Editing a minibinder against amicyanin

The target was amicyanin from Rhizobium grahamii: MLMRHRWSIMVFVLALSAAPAQAQTITVTIEKMMFTPAEVTAGPGDTVEWVNKDIFAHTATVDGSFEVIIPPGKSASIEFKGSRSVDYYCRFHPNMKGRIATPGGDG

The starting design was a 74-residue minibinder: DEDDYEYYEEYYKYGNKNVTIAIMIDLKTGEVIAGVRVNDKSEKFKVRGAKGKEAREKAIEKAKELVEEFLKKV

Backbone model:
């Protein structure tokens, strides 16, 4: 009878190590015509925020999906709703590219 | 939305100097942000606007005057 108690505790401890908390804010800095980091990880429900330190306006554009316009010296954000990784670019400066990767397992 | 802003860039050459001017207009507030770069030096100018076409046009004019004053330093 005494030994069953110890195993139940071990099982509950392992269950308490389950997946961590939900929505996060992930920050991308725009400076010198570059998205930094060039790749970030975000899941559905996370917020991706661009902080523009350039004198230029920039966008984070995914054709057919979304466009975030980030004025000079300002920030803008979206709730990331995709279940798949996406590549984005600045529509005003198309050689500026970035990526939002999903955490493991594209749906 | 795209209709919330107007944005344009202008590029000039003065001999060996490259000049870039960027103008962004917040269509909801009338705020104008002007950026200028000459070679490696840059400045930003923010002019507070107000609602109305006339107030916005004056803010744009003021922002361009500030850019012109910066250009005289180069």

Every judgment of binding here, like every structure, came from prediction rather than measurement.

1. The edits E2L and E9M gave a mutant that ranked far worse than the starting design. Binder Glu2, in a loop, had made no lasting contact, whereas Glu9, on the first strand, had rested against target Phe56 and His93 and hydrogen-bonded to the histidine. The mutant could not be placed reliably on the target. Methionine lacks the carboxylate for that bond, which made E9M the likelier cause, though the edits were not tested separately.

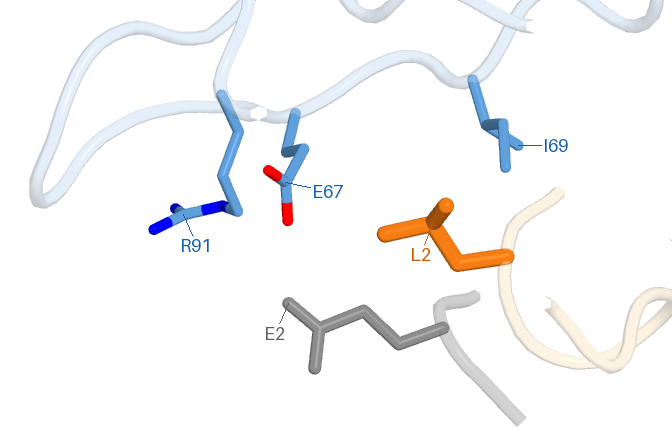
E2L is shown near target Glu67, Ile69 and Arg91, with the old side chain gray, the new one orange and target residues blue. Throughout, dashed lines are the polar contacts of just the one model drawn; the text follows the consensus of the predictions, so the two can differ.

2. Y7R with R37N had a strongly negative predicted effect relative to the start. Binder Tyr7, on the first strand, had lain against target Ala57 and Phe92 and hydrogen-bonded to the Ala57 backbone, while binder Arg37, on the third strand, had touched target Ile55. No dependable binding mode emerged. Flexible, charged arginine was probably a poor substitute for the ring, and the short asparagine may have failed to reach Ile55.

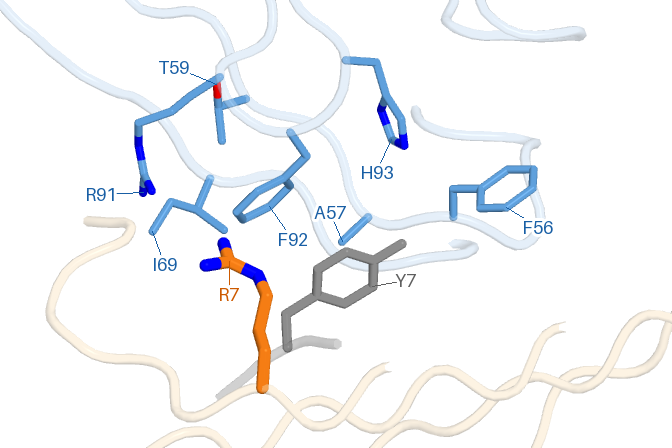
Y7R is overlaid on the earlier design's pose, near target Phe56, Ala57, Phe92 and His93.

3. A mutant carrying Y7F and V36L also ranked far worse than the start. Its position on the target was uncertain. Phenylalanine kept the ring of binder Tyr7 but lacked the hydroxyl, suggesting that the hydrogen bond to target Ala57 mattered. Binder Val36, on the third strand, had only grazed target Ile55, although a larger side chain there could have disturbed the binder's own fold.

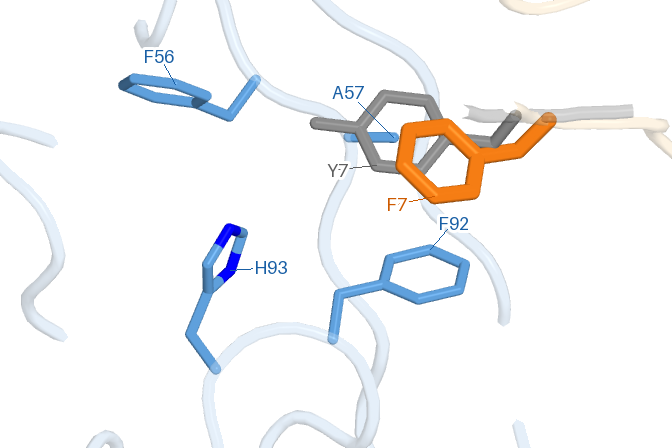
Y7F is overlaid on the earlier design's pose, beside target Phe56, Ala57, Phe92 and His93.

4. For Y5F and E9D, the predicted effect was negative, and the start remained the running best. On the binder's first strand, Tyr5 had leaned on target Ile69, and Glu9 had bonded to target His93. The modelled complex was too uncertain to show what became of either contact. Aspartate's shorter reach or the missing tyrosine hydroxyl could have been responsible.

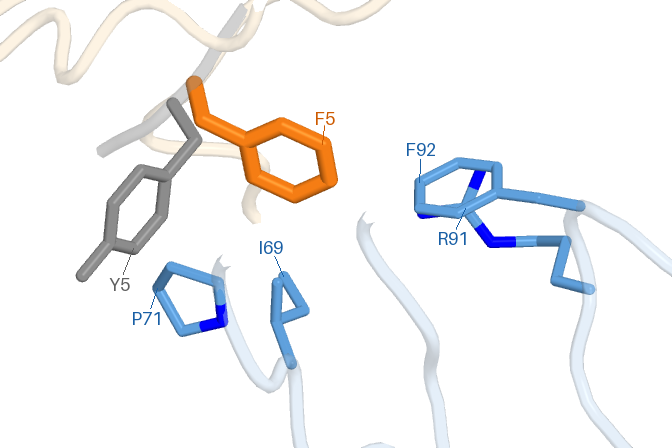
Y5F is shown with target Ile69, Pro71, Arg91 and Phe92.

5. With E2I and K46E, the design ranked far better and became the running best. Neither original residue had held a stable contact. Binder Ile2 now nestled against target Glu67, Ile69 and Phe92, and binder Glu46, on the fourth strand, formed a salt bridge with target Lys74. Binder Tyr11 also gained contact with target Phe56, as did binder Thr20 with target Ile55. Both edits made chemical sense: one swapped an acid for a hydrophobic group beside acidic and nonpolar residues, and the other offered a lysine an opposite charge. Their shares of the gain could not be separated.

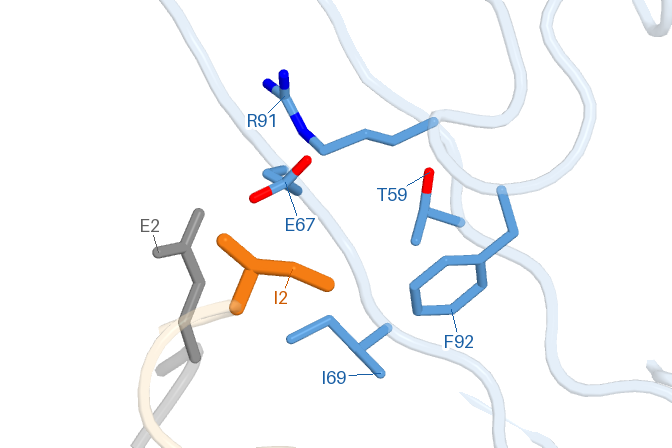
E2I is shown among target Thr59, Glu67, Ile69, Arg91 and Phe92.

6. K44I alone had a positive predicted effect and was carried forward into the running best. Binder Lys44, on the fourth strand, had stretched across target Ile55, Pro72 and Gly73. Isoleucine kept the contacts with Ile55 and Pro72, while elsewhere binder Glu9 stopped packing against target His93. The benefit therefore seemed to come from a better chemical match, since isoleucine could cover this nonpolar patch without drawing a charge out of water.

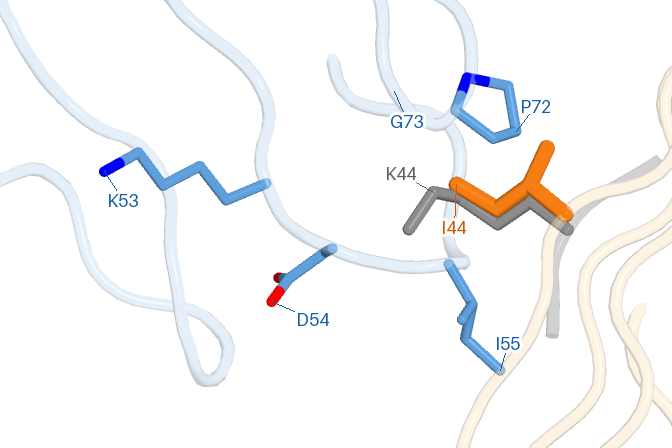
K44I is shown beside target Asp54, Ile55, Pro72 and Gly73.

7. Y7F paired with V36K ranked worse than the running best. Binder Phe7 still sat against target Ala57 and Phe92, but the backbone hydrogen bond was gone. Binder Lys36, like the valine before it, hardly met target Ile55. Elsewhere, binder Met24 lost touch with target Ala57, while binder Ala22 reached target Ile55 and binder Arg37 formed a salt bridge with target Asp54. These additions evidently did not compensate. Suspicion again fell on the missing hydroxyl, although Y7F had not been tested alone.

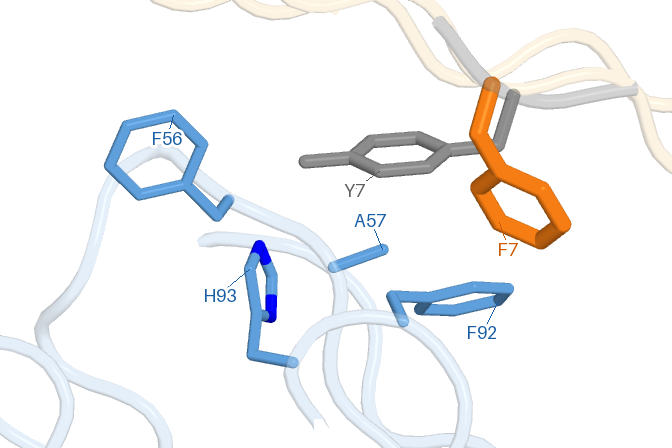
Y7F is shown with target Phe56, Ala57, Phe92 and His93.

8. D1E and M24L left the ranking essentially unchanged, and the mutant was set aside. The binder's first residue merely brushed target Ile69, whichever acid it was. On the second strand, binder Leu24 met target Ala57, Pro71 and Pro72 just as methionine had. A neutral result was consistent with conservative edits that preserved charge at one site and hydrophobic bulk at the other.

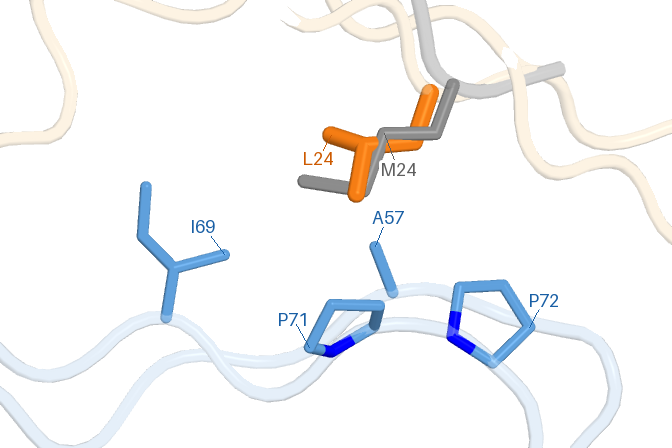
M24L is shown against target Ala57, Ile69, Pro71 and Pro72.

9. The predicted effect of D1F with Y7S was strongly negative. Binder Phe1 found no regular partner, where aspartate had skimmed target Ile69. Binder Ser7 still touched target Phe92 but lost both the packing and the hydrogen bond at target Ala57, and a new contact between binder Ala22 and target Ile55 did not rescue the mutant. Serine has a hydroxyl too, but presumably held it too close to the binder's backbone to replace that of tyrosine.

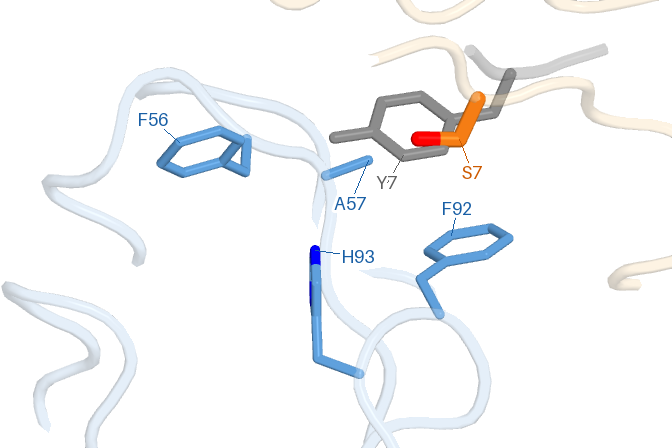
Y7S is shown near target Phe56, Ala57, Phe92 and His93.

10. Introducing Y5Q and Y7Q made the design rank far worse than the running best. The binder's tyrosines had covered target Ile69, Ala57 and Phe92, and without them the prediction settled on no trustworthy arrangement. Glutamine can form hydrogen bonds, but it probably could not replace the broad, rigid surfaces that the rings had offered these nonpolar residues.

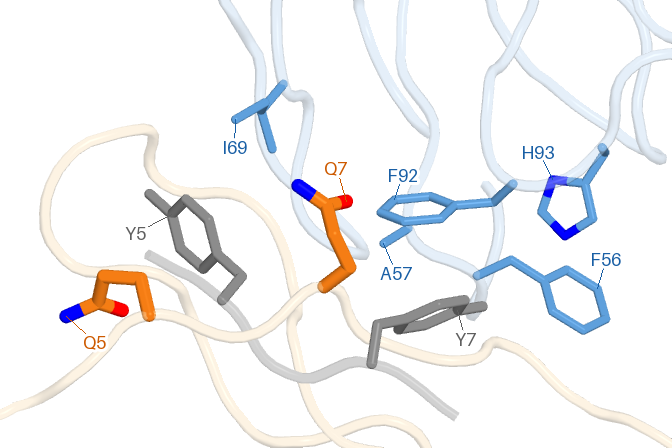
Y5Q and Y7Q are overlaid on the earlier design's pose, near target Ala57, Ile69 and Phe92.

11. E46W ranked about level with the running best, which kept its glutamate. Binder Trp46 gave up the salt bridge to target Lys74, instead hydrogen-bonding to the backbone of target Pro72 and lying against Gly73. Meanwhile, binder Glu31 paired with Lys74, as it had in the starting design. The new interactions appeared to offset the loss, so an acid at position 46 was not the only workable choice.

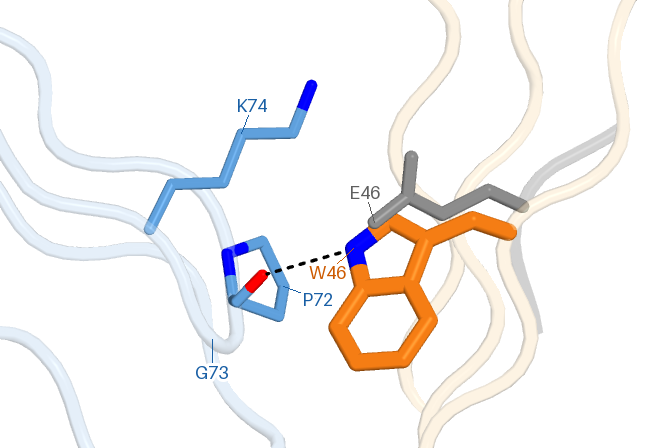
E46W is shown beside target Pro72, Gly73 and Lys74.

12. On its own, Y7K had a large negative predicted effect. Binder Lys7 retained contact with target Phe92 but neither packed against target Ala57 nor bonded to its backbone. Binder Ile2 also slipped off target Ile69, while binder Ala22 picked up target Ile55. This single edit tied the decline directly to position 7, where a long, charged chain apparently could not do the work of a ring tipped with a hydroxyl.

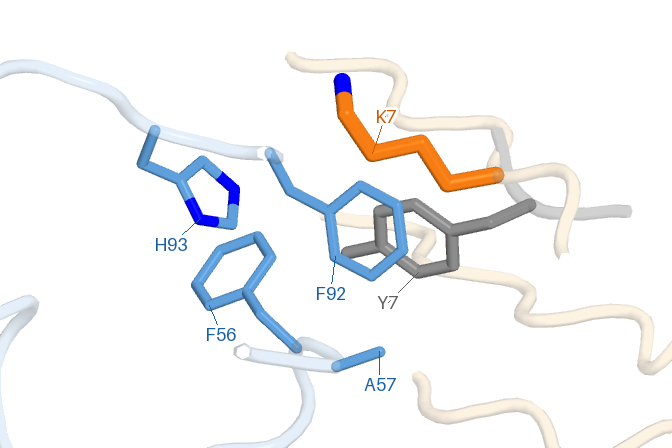
Y7K is shown with target Phe56, Ala57, Phe92 and His93.

13. The mutant combining A22L and E43L ranked far worse than the running best. Binder Ala22, on the second strand, had sat against target Phe56, whereas binder Glu43, on the fourth, had scarcely reached target Ile55. No reliable placement was found for the mutant. An alanine that already touches an aromatic ring may have little room to grow, so crowding was plausible, but an effect of E43L could not be excluded.

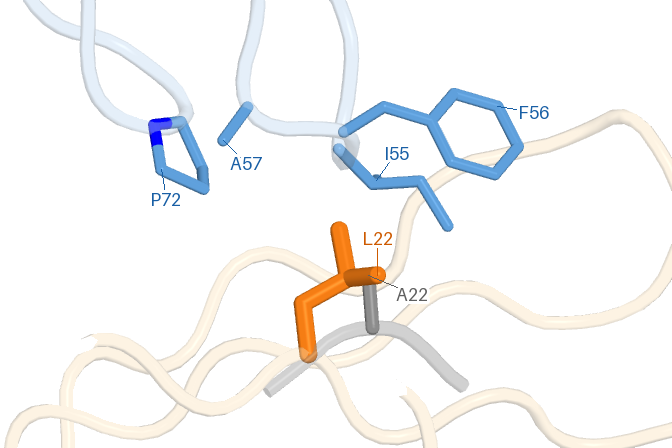
A22L is overlaid on the earlier design's pose, among target Ile55, Phe56, Ala57 and Pro72.

14. Together, E9I and A22I produced a strongly negative predicted effect. Binder Ile9 stayed against target Phe56 but could not hydrogen-bond to His93. Binder Ile22 touched target Ile55 and Pro72 as well as Phe56, so a wider spread of contacts did not guarantee a better design. The lost polar bond, excess bulk at position 22, or both could have explained the drop.

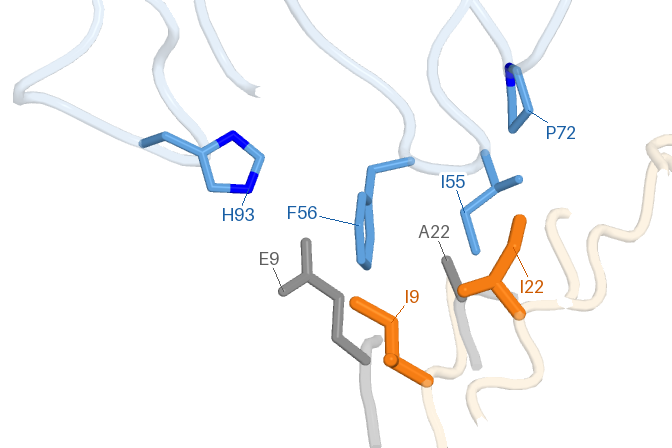
E9I and A22I are shown with target Ile55, Phe56, Pro72 and His93.

15. M24L with G30N ranked better, and both edits entered the running best. Binder Leu24 kept methionine's contacts with target Ala57, Pro71 and Pro72, and binder position 30, on the third strand, had no persistent target contact before or after. The contacts did not explain the gain. Since M24L had been neutral alongside D1E, Asn30 may have helped through the binder's own structure, but it was never tested alone.

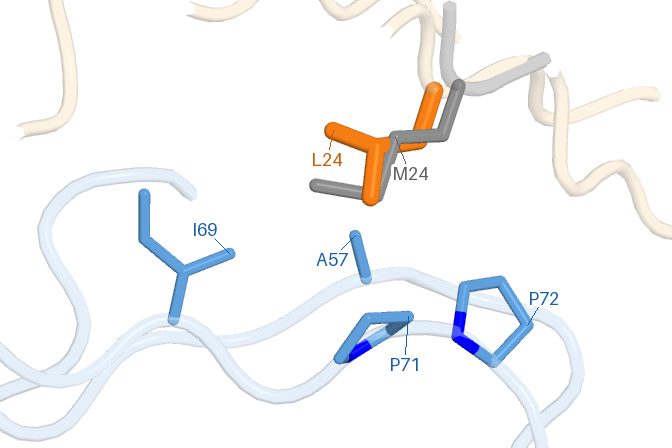
M24L is shown near target Ala57, Ile69, Pro71 and Pro72.

16. Against the new running best, E9D and I44L had a negative predicted effect. Binder Asp9 still touched target Phe56 and bonded to His93, but no longer packed against the histidine as Glu9 did in the running best. Binder Leu44 retained target Ile55 and Pro72. Elsewhere, binder Tyr7 gained contact with His93 and lost its bond to target Ala57, and binder Ile33 parted from target Pro71 and Lys74. Small changes in length or branching seemed to have shifted the fit of neighboring residues.

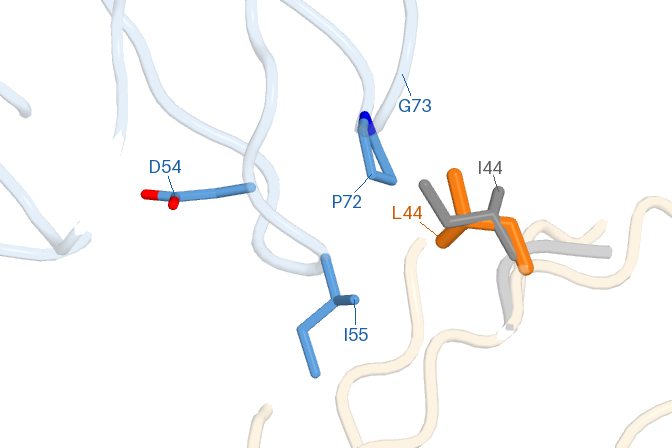
I44L is shown beside target Asp54, Ile55, Pro72 and Gly73.

17. L24V and I33Q yielded a mutant that ranked far worse than the running best. Binder Val24 reached target Ala57 but no longer Pro71 or Pro72. On the third strand, binder Gln33 still met those prolines but lost isoleucine's contact with target Lys74. Shortening one side chain and making the other polar probably left the prolines with poorer hydrophobic cover.

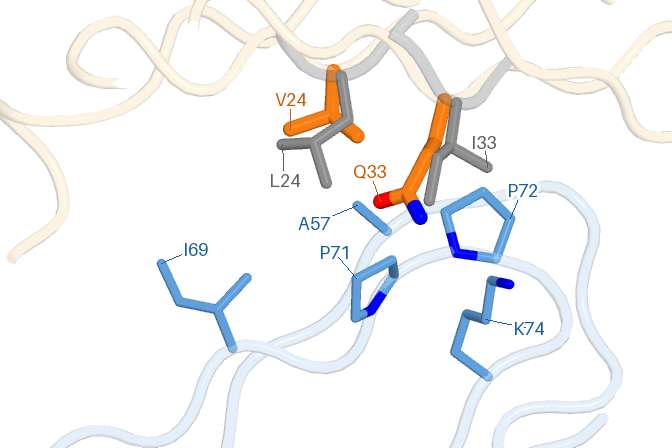
L24V and I33Q are shown with target Ala57, Pro71, Pro72 and Lys74.

The best design overall was mutant 15, which carried E2I, M24L, G30N, K44I and K46E. It ranked far better than the start, and its interface was predicted with confidence.

Its sequence was: DIDDYEYYEEYYKYGNKNVTIAILIDLKTNEVIAGVRVNDKSEIFEVRGAKGKEAREKAIEKAKELVEEFLKKV

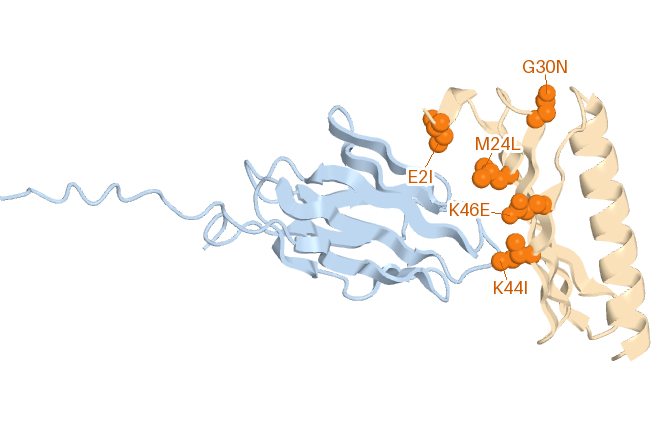
The whole final complex is shown with the target pale blue, the binder pale orange and the side chains that differ from the start as orange spheres.

The predictions favored a binder that covered amicyanin's nonpolar residues while keeping well-placed hydrogen bonds. Binder position 7 had the clearest preference, for a tyrosine whose ring met target Ala57 and Phe92 and whose hydroxyl could reach the Ala57 backbone. Glutamate at binder position 9 suited target His93, and a small alanine at 22 suited target Phe56, although the evidence for both came only from paired edits.

Around these, the favored design placed binder Ile2 and Tyr5 against target Ile69, binder Leu24 and Ile33 over target Pro71 and Pro72, and binder Ile44 across target Ile55 and Pro72. Binder Tyr11, Thr20 and Arg37 completed the cover of target Ile55 and Phe56. Methionine made the same contacts as leucine at 24, and near target Lys74, binder position 46 accepted glutamate or tryptophan. The predictions argued against replacing binder Tyr7 or keeping lysine at 44 and, less certainly, against shortening or removing the acid at 9, enlarging residue 22, or putting smaller or more polar side chains over the target's prolines.